The target is a helix-turn-helix transcriptional regulator from Eubacteriales.

Target sequence: MNEFLLKFRKEKKLTQEEFSDLLGITLTYYSKIELGLRNPSYNFLNKFKSAFPNASIDDIFFRQYVHEMCS

Starting antibody Fv, with heavy (HC) and light (LC) chains each numbered sequentially: VH: EVQLEESGPELVKPGASVKISCKASGYTFTSHSMNWLRQKPGQGLEWIGWVKGDFSNYNEKFKDKATLTADTSSSIVYMHLSSLTSDDNAVYFCTRSSFAYGFKYWGEGTLLTVSS VL: DILMTQTPLSLPVSLGDQASISCRSSQSLVDDDGNDKLEWYLQKPGQSPTLLIYKADNRASGVPDRFSGSGSGTDFTLKISRVEAEDLGVYYCFQKLTSPYTFGAGTKLEVK

Here is the predicted structure of the unmutated complex.
């Protein structure tokens, strides 16, 4: 489960279908990334940044690595 | 019971703009997106886009023609169509998105006639 | 854009006959879970469309069991086992795999 991505989407009050449509990807591909069953690809991250340019990729997708590095 | 009430028929002149409305009732308005479709006389259906709150997505074909907005306080969705020509003559439907189960709830359609 | 091609465009039948409508997509409609993102709609004259089938073969709530969907990938079929008068109208297939979502041109089911 990618909890920060889930939180980001729910804060915008979008369903997975609406969110994936905004990203220009299929619902099931998005759903697997949110569940943590697939890692975000470079192409996914580019599409995410294009759809949400003010979002922090590091905070949403790489927060665990950031915390581990600081501890 | 879910109901979608579209505004009545519109007769407009070429070059004008029009704003078509879809009033929703019977569900939590902010929980669902609203989709718009076009059907030209004697032709099939085309998906225009959807709106939910401040978010929208469009078929690129309609990006410069249609603007979708939502007024959550009144539970009304609007579609603004600009620079009208006879190519825009059609019935326009609103339909509530239900991602796993398709489009189950539909407005009755709004007939737009652009006079020559 | 995914092109949806329906055949036939007009299907005259006698009431009580079986009817079969074909829909082909220009690319696979299979999602990452193996589901076909294909829907069928009926539009009766002067009315809004109504949903019949979703995910290629699932009947929507309230749809009679004489309607069945089948197919996978790029080839899909809607069958009506015994056509009734209330089934007359135009049938559309619709893909909901990726935006822009697109319809077939329609198949008009009418009495011979």
């Amino acid at each position: 489960m990618n909890e920060f991505l889930l939180k980001f989407r729910k804060e915008k009050k979008l369903t997975q279908e609406e969110f994936s449509d905004l990203l220009g990807i299929t619902l099931t591909y998005y759903s697997k990334i949110e569940l943590g069953l697939r890692n975000p690809s470079y192409n996914f991250l580019n599409k995410f940044k294009s759809a949400f340019p003010n979002a922090s990729i590091d905070d949403i997708f790489f927060r665990q690595y950031v915390h581990e590095m600081c501890s | 019971e879910v109901q979608l009430e579209e505004s009545g028929p519109e007769l407009v002149k070429p070059g004008a703009s029009v704003k078509i409305s879809c009033k929703a009732s019977g569900y939590t308005f902010t929980s669902h997106s609203m989709n718009w479709l076009r059907q030209k006389p004697g032709q099939g259906l085309e998906w225009i886009g959807w709106v939910k709150g401040d978010f929208s997505n469009y078929n690129e074909k309609f990006k410069d023609k249609a603007t979708l907005t939502a007024d959550t306080s009144s539970s009304i969705v609007y579609m603004h169509l600009s620079s009208l020509t006879s190519d825009d003559n059609a019935v326009y439907f609103c339909t509530r998105s239900s991602f796993a189960y398709g489009f189950k709830y539909w407005g009755e359609g709004t007939l737009l006639t652009v006079s020559s | 854009d995914i092109l949806m091609t329906q055949t036939p465009l007009s299907l005259p039948v006698s009431l009580g006959d079986q009817a079969s409508i074909s829909c082909r997509s220009s690319q696979s409609l299979v999602d990452d879970d193996g589901n076909d993102k294909l829907e069928w709609y009926l539009q009766k004259p002067g009315q809004s469309p109504t949903l019949l089938i979703y995910k290629a073969d699932n009947r929507a709530s309230g749809v009679p069991d004489r309607f069945s969907g089948s197919g996978s990938g790029t080839d899909f079929t809607l069958k009506i086992s015994r056509v009734e008068a209330e089934d007359l109208g135009v049938y559309y297939c619709f893909q909901k795999l990726t935006s822009p979502y697109t319809f077939g041109a329609g198949t008009k089911l009418e009495v011979k």

All structures and effects on binding described here are computed predictions, not measurements.

Trial 1 makes the swap HC p.Asn57His in CDR-H2, and predicted affinity rises. The asparagine hydrogen-bonds to both the backbone and the side chain of target Asp21, whereas the histidine rests against that residue. Nearby, HC Phe55 gains contact with target Phe52. Elsewhere, HC Ser33 stops packing against target Glu18, and LC Asp32 loses its backbone hydrogen bond to target Thr28 and its salt bridge to target Arg38. Better packing around CDR-H2 may outweigh the lost polar bonds, though the contacts do not settle this. The variant becomes the template, the best design so far, on which further swaps are made.

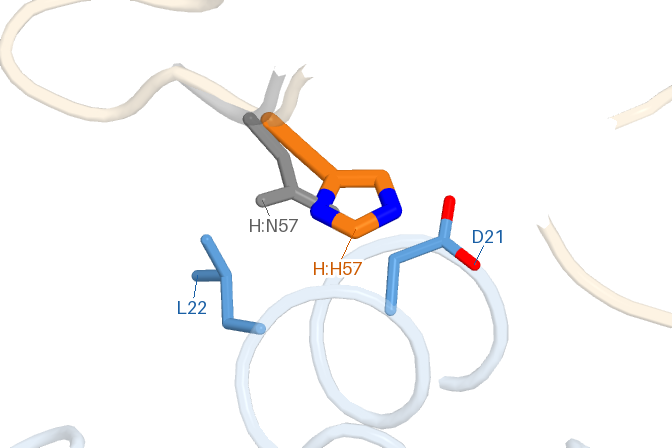
HC p.Asn57His beside target Asp21 and Leu22, with the old side chain in gray, the new one in orange and target residues in blue. Throughout, dashed lines are the polar contacts of just the one model drawn; a bond that most other predictions lack is treated as absent in the text.

Trial 2 combines HC p.Phe55Asn with LC p.Lys96Val, and predicted affinity falls sharply. In the template, HC Phe55 lies against target Lys12, Leu14, Leu22 and Phe52, a largely nonpolar patch, while LC Lys96 in CDR-L3 only grazes target Glu17. The variant cannot be placed reliably on the target, so its contacts are unknown. A small polar amide is plausibly a poor substitute for the ring, but either swap could contribute.

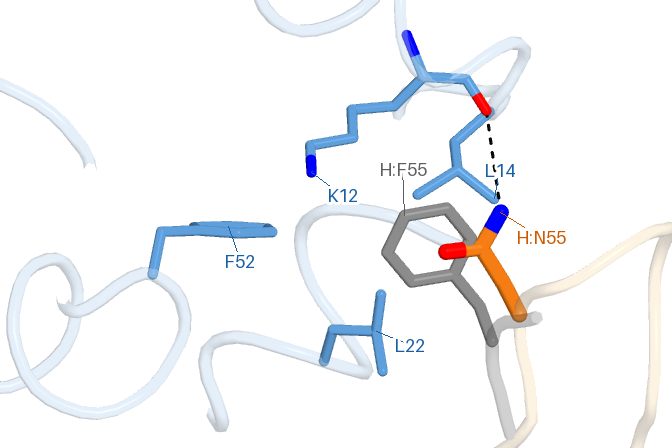
HC p.Phe55Asn with target Lys12, Leu14, Leu22 and Phe52.

With HC p.Thr30Tyr and HC p.Phe55Ala in trial 3, predicted affinity falls. HC Thr30, in CDR-H1, has no stable contact to lose, whereas alanine at HC 55 removes the ring that covers the nonpolar patch. Again there is no dependable model of the complex. Lost packing is the likelier cause, although harm from the new tyrosine cannot be excluded.

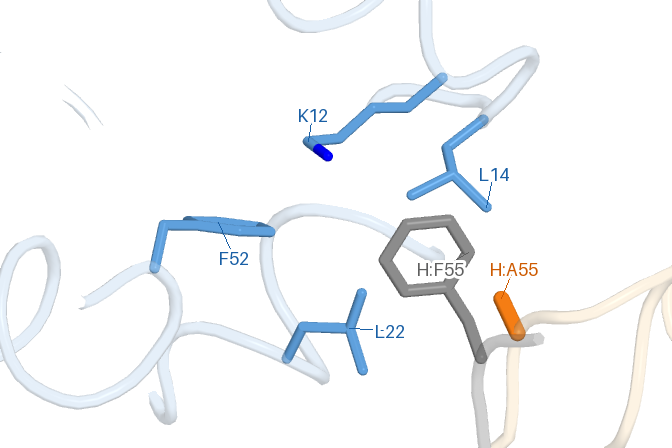
HC p.Phe55Ala with target Lys12, Leu14, Leu22 and Phe52.

Trial 4 introduces LC p.Tyr101Arg in CDR-L3. Predicted affinity rises. The tyrosine touches target Asp21 and hydrogen-bonds to it, while the arginine forms salt bridges with both target Glu17 and Asp21. These acids lie about one turn apart on the same face of a helix, an arrangement that probably suits a long side chain ending in a broad, positively charged group. The arginine joins the template.

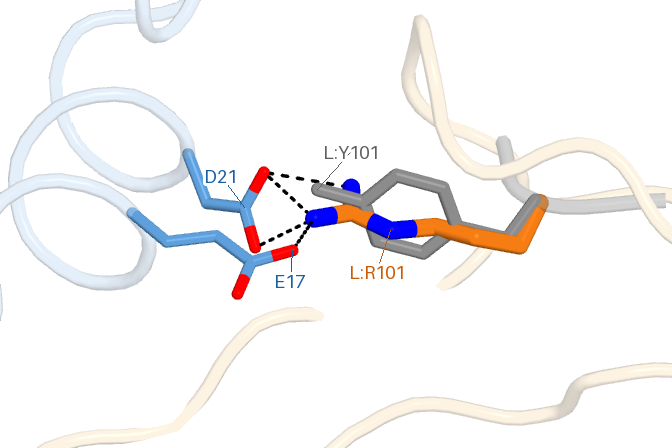
LC p.Tyr101Arg beside target Glu17 and Asp21.

Trial 5 pairs HC p.Phe55Leu with LC p.Asp32Ser, and the result is a fall in predicted affinity. The leucine still meets target Leu14 and Leu22 but does not reach target Lys12. In CDR-L1, the serine lies against target Lys32 where the aspartate touches target Thr28, and LC Asp31 picks up a contact with target Leu27. Nonpolar character alone may be insufficient at HC 55 without the reach of a ring, but the accompanying swap leaves that uncertain.

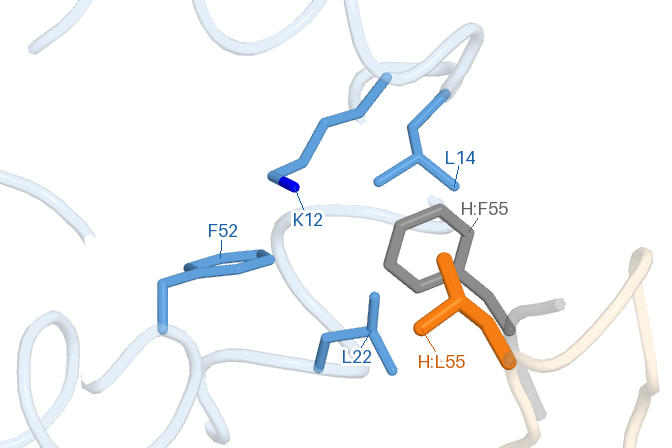
HC p.Phe55Leu with target Lys12, Leu14, Leu22 and Phe52.

In trial 6, HC p.Phe55Tyr leaves predicted affinity essentially unchanged. The tyrosine preserves the packing against target Lys12, Leu14 and Leu22 and adds a hydrogen bond to that lysine. The ring appears to be what matters, and the new bond may merely repay the cost of taking a hydroxyl out of water. The template keeps phenylalanine.

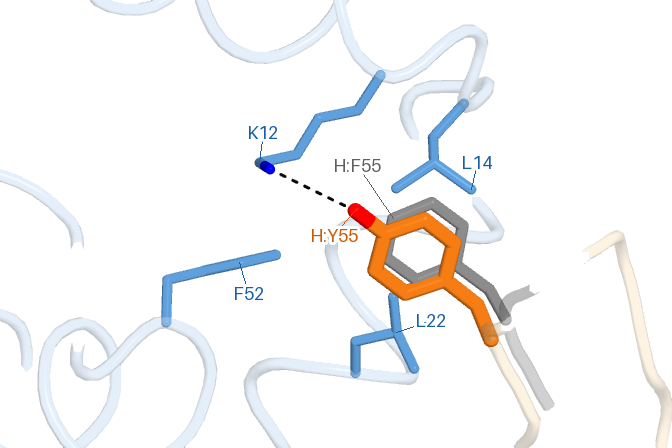
HC p.Phe55Tyr with target Lys12, Leu14, Leu22 and Phe52.

Trial 7 tests LC p.Arg101Asn, and predicted affinity falls. The salt bridges to target Glu17 and Asp21 disappear, and the asparagine finds no lasting contact in their place. Shorter and uncharged, it presumably can neither reach the acids nor complement them. Together with trial 4, this argues for length and positive charge at LC 101.

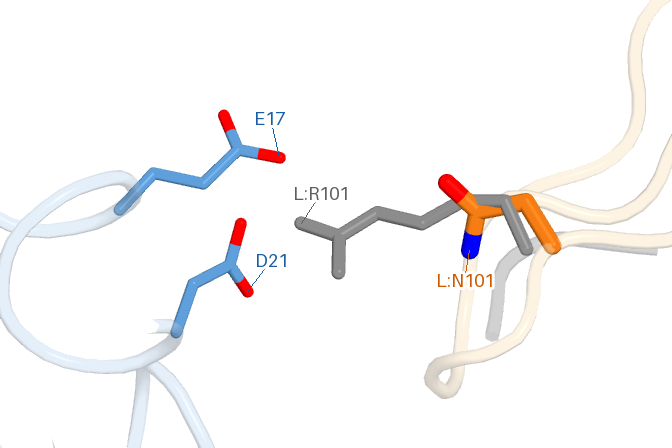
LC p.Arg101Asn beside target Glu17 and Asp21.

When trial 8 applies LC p.Asp32His and LC p.Lys37Arg, both in CDR-L1, predicted affinity rises. The aspartate's contact with target Thr28 gives way to a histidine that hydrogen-bonds to target Gln16 and Ser31 and sits against the serine. At LC 37, a lysine that only brushes target Leu27 becomes an arginine that forms a salt bridge with target Glu17. Histidine can both donate and accept hydrogen bonds, which should suit an amide and a hydroxyl, and arginine carries its charge a little farther than lysine. The gain cannot be divided between the swaps, and both enter the template.

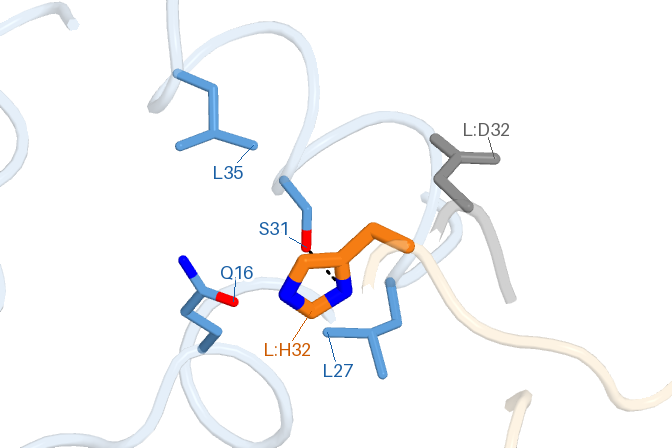
LC p.Asp32His with target Gln16, Leu27, Ser31 and Leu35, the old binder superimposed on the new pose.

Trial 9 makes HC p.Phe55Asn alongside LC p.Val30Phe. Predicted affinity falls steeply. The asparagine remains beside target Leu14 and Leu22 but loses target Lys12 and Phe52. In CDR-L1, the valine has only a marginal contact with target Thr28, and the phenylalanine makes no consistent contact at all. A bulky residue could disturb that loop, but both variants carrying asparagine at HC 55 suffer large losses, which points toward poor coverage of the nonpolar patch.

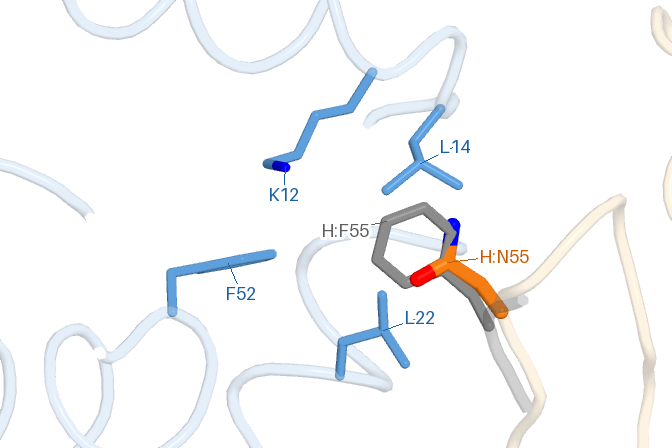
HC p.Phe55Asn beside target Lys12, Leu14, Leu22 and Phe52.

The lone swap of trial 10, LC p.His32Thr, brings a fall in predicted affinity. The threonine touches target Thr28, Ser31 and Lys32, yet does not reproduce the histidine's hydrogen bonds to target Gln16 and Ser31. Because nothing else is changed, the trial supports a contribution from the histidine itself. Well-directed hydrogen bonds seem to be worth more on this polar surface than simple proximity.

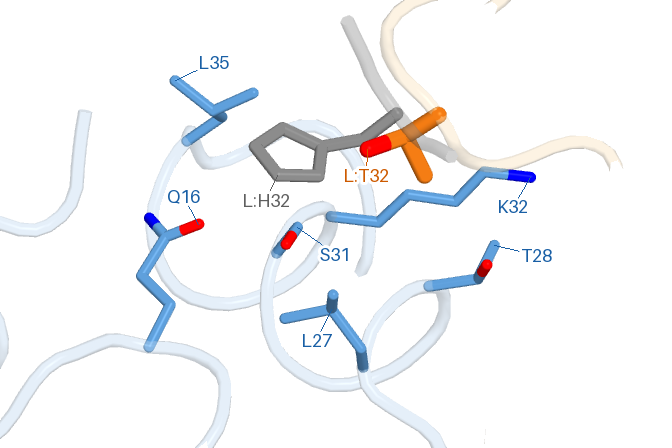
LC p.His32Thr among target Gln16, Leu27, Thr28, Ser31, Lys32 and Leu35.

Trial 11 introduces HC p.His57Arg, and predicted affinity falls by a large margin. The arginine retains the packing and backbone hydrogen bond at target Asp21 and adds a salt bridge to it, while LC Ser99 gains a hydrogen bond to the same acid. However, HC Trp50 no longer packs against target Asp21, nor LC Arg101 against target Glu17. These changes do not readily explain so large a loss. One possibility is that another arginine crowds an acid already served by LC Arg101 and unsettles its neighbors.

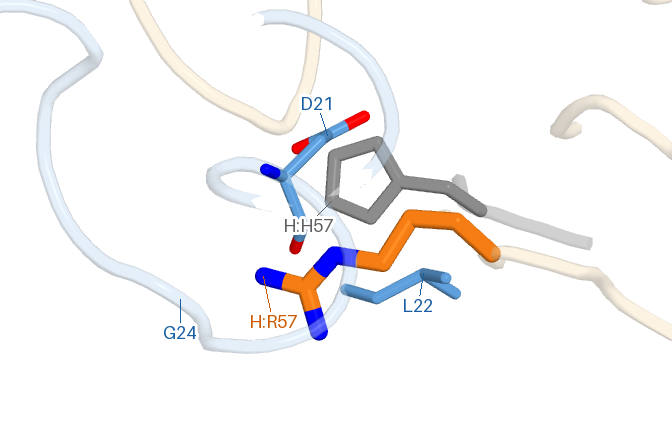
HC p.His57Arg beside target Asp21, Leu22 and Gly24.

HC p.Trp50Asn, in trial 12, causes a sharp fall in predicted affinity. In the template this CDR-H2 tryptophan spans target Glu18, Asp21 and Leu22 and hydrogen-bonds to the aspartate. The variant's placement is too uncertain for its contacts to be read. Asparagine can donate a hydrogen bond but lacks the broad indole surface, whose loss probably removes a central support of the interface.

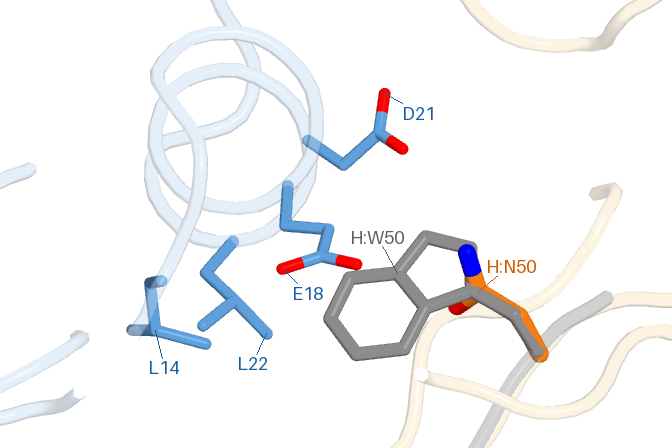
HC p.Trp50Asn with target Leu14, Glu18, Asp21 and Leu22, the variant superimposed on the template's pose.

Trial 13 alters CDR-L3 with LC p.Lys96Gly and LC p.Thr98Asn, and predicted affinity rises. The lysine makes only glancing contact with target Glu17, so the glycine gives up little by making none. The threonine has no regular partner, whereas the asparagine lies against target Thr26 and hydrogen-bonds to the backbone of target Leu27. HC Phe99 also gains contact with target Glu18, although LC Arg101 loses its packing and salt bridge with target Glu17. The new backbone bond may supply the gain, or glycine may let the loop settle differently. Both swaps are carried into the template.

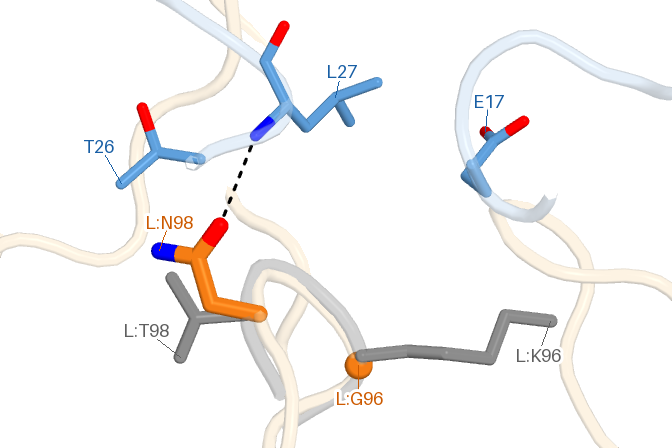
LC p.Thr98Asn and LC p.Lys96Gly with target Glu17, Thr26 and Leu27.

Under HC p.Trp50Tyr and LC p.His32Ile in trial 14, predicted affinity falls. The tyrosine keeps the contacts with target Glu18 and Asp21, including the hydrogen bond, but misses target Leu22. The isoleucine touches target Ser31 and Lys32, giving up the histidine's hydrogen bonds and its contact with target Leu27. In addition, HC Phe55 exchanges target Lys12 for Glu18, and HC His57 loses its bond to the backbone of target Asp21. Either swap could be responsible, since the smaller ring covers less of the helix and the isoleucine side chain cannot hydrogen-bond.

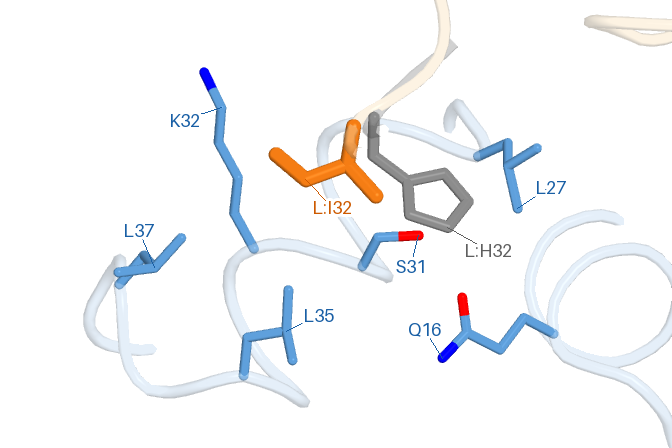
LC p.His32Ile among target Gln16, Leu27, Ser31, Lys32, Leu35 and Leu37.

Trial 15 joins HC p.Phe99Trp to LC p.Arg37Thr, and predicted affinity holds about level. In CDR-H3, the tryptophan preserves the phenylalanine's packing against target Thr15, Glu17 and Glu18 and adds hydrogen bonds to target Thr15 and Glu18. The threonine at LC 37 forfeits the salt bridge to target Glu17. A gain may be cancelling a loss, or neither swap may matter much. The template stays as it is.

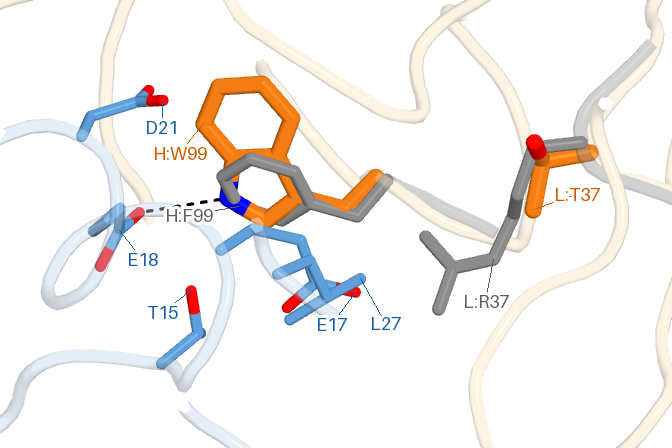
HC p.Phe99Trp and LC p.Arg37Thr with target Thr15, Glu17, Glu18, Asp21 and Leu27.

Trial 16 makes the swap LC p.Ser99Phe in CDR-L3. Predicted affinity falls heavily. The serine scarcely reaches target Asp21, while the phenylalanine presses against it. LC His32 gains contact with target Thr28 and LC Arg101 recovers its salt bridge to target Glu17, but HC His57 loses its backbone bond at target Asp21, and HC Phe99 comes away from target Glu17 and Glu18. A large nonpolar ring beside an already surrounded acid probably shifts the binder at the expense of the heavy chain's contacts.

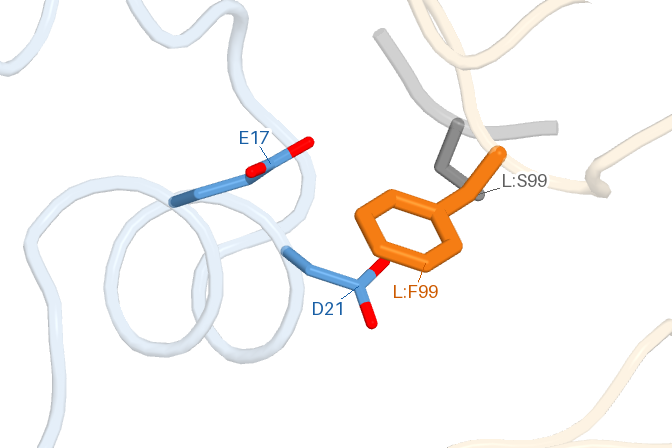
LC p.Ser99Phe beside target Glu17 and Asp21.

The best design overall is the template from trial 13, with a predicted affinity far above that of the starting Fv and a confidently modelled interface. It carries HC p.Asn57His together with LC p.Asp32His, p.Lys37Arg, p.Lys96Gly, p.Thr98Asn and p.Tyr101Arg.

Final sequences: VH: EVQLEESGPELVKPGASVKISCKASGYTFTSHSMNWLRQKPGQGLEWIGWVKGDFSHYNEKFKDKATLTADTSSSIVYMHLSSLTSDDNAVYFCTRSSFAYGFKYWGEGTLLTVSS VL: DILMTQTPLSLPVSLGDQASISCRSSQSLVDHDGNDRLEWYLQKPGQSPTLLIYKADNRASGVPDRFSGSGSGTDFTLKISRVEAEDLGVYYCFQGLNSPRTFGAGTKLEVK

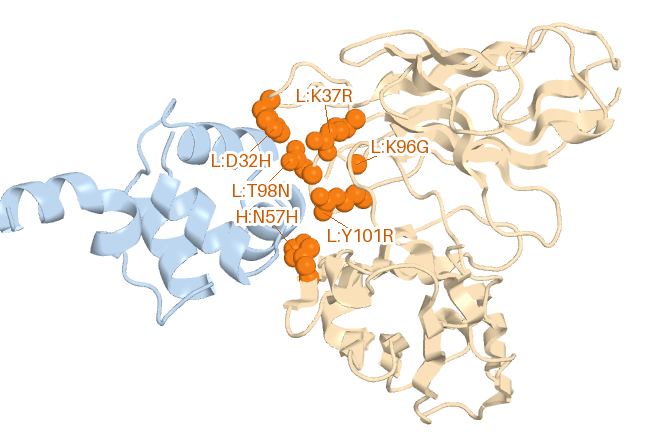
The whole final complex, with the target in pale blue, the binder in pale orange and the side chains that differ from the start as orange spheres.

Against this target, the predictions favor aromatic packing from the heavy chain combined with polar and charged partners from the light chain. HC 50 is best served by tryptophan across target Glu18, Asp21 and Leu22, and HC 55 by phenylalanine or tyrosine on the patch around target Leu14 and Leu22. Histidine suits HC 57, and an aromatic ring at HC 99 covers target Thr15, Glu17 and Glu18. HC Ser33 and Lys52 also engage target Glu18, though no trial tests them.

In the light chain, the predictions favor arginine at LC 101 facing target Asp21 and histidine at LC 32 bonding to target Gln16 and Ser31. Asparagine at LC 98, reaching the backbone of target Leu27, is favored together with glycine at LC 96. Arginine at LC 37 pairs with target Glu17, but the case for needing it is weaker.

The predictions disfavor small or nonaromatic residues at HC 50 and HC 55, a short neutral residue at LC 101, and side chains at LC 32 that give up the histidine's hydrogen bonds. They also disfavor extra bulk around target Asp21, where arginine at HC 57 and phenylalanine at LC 99 each add a local contact yet sharply lower predicted affinity.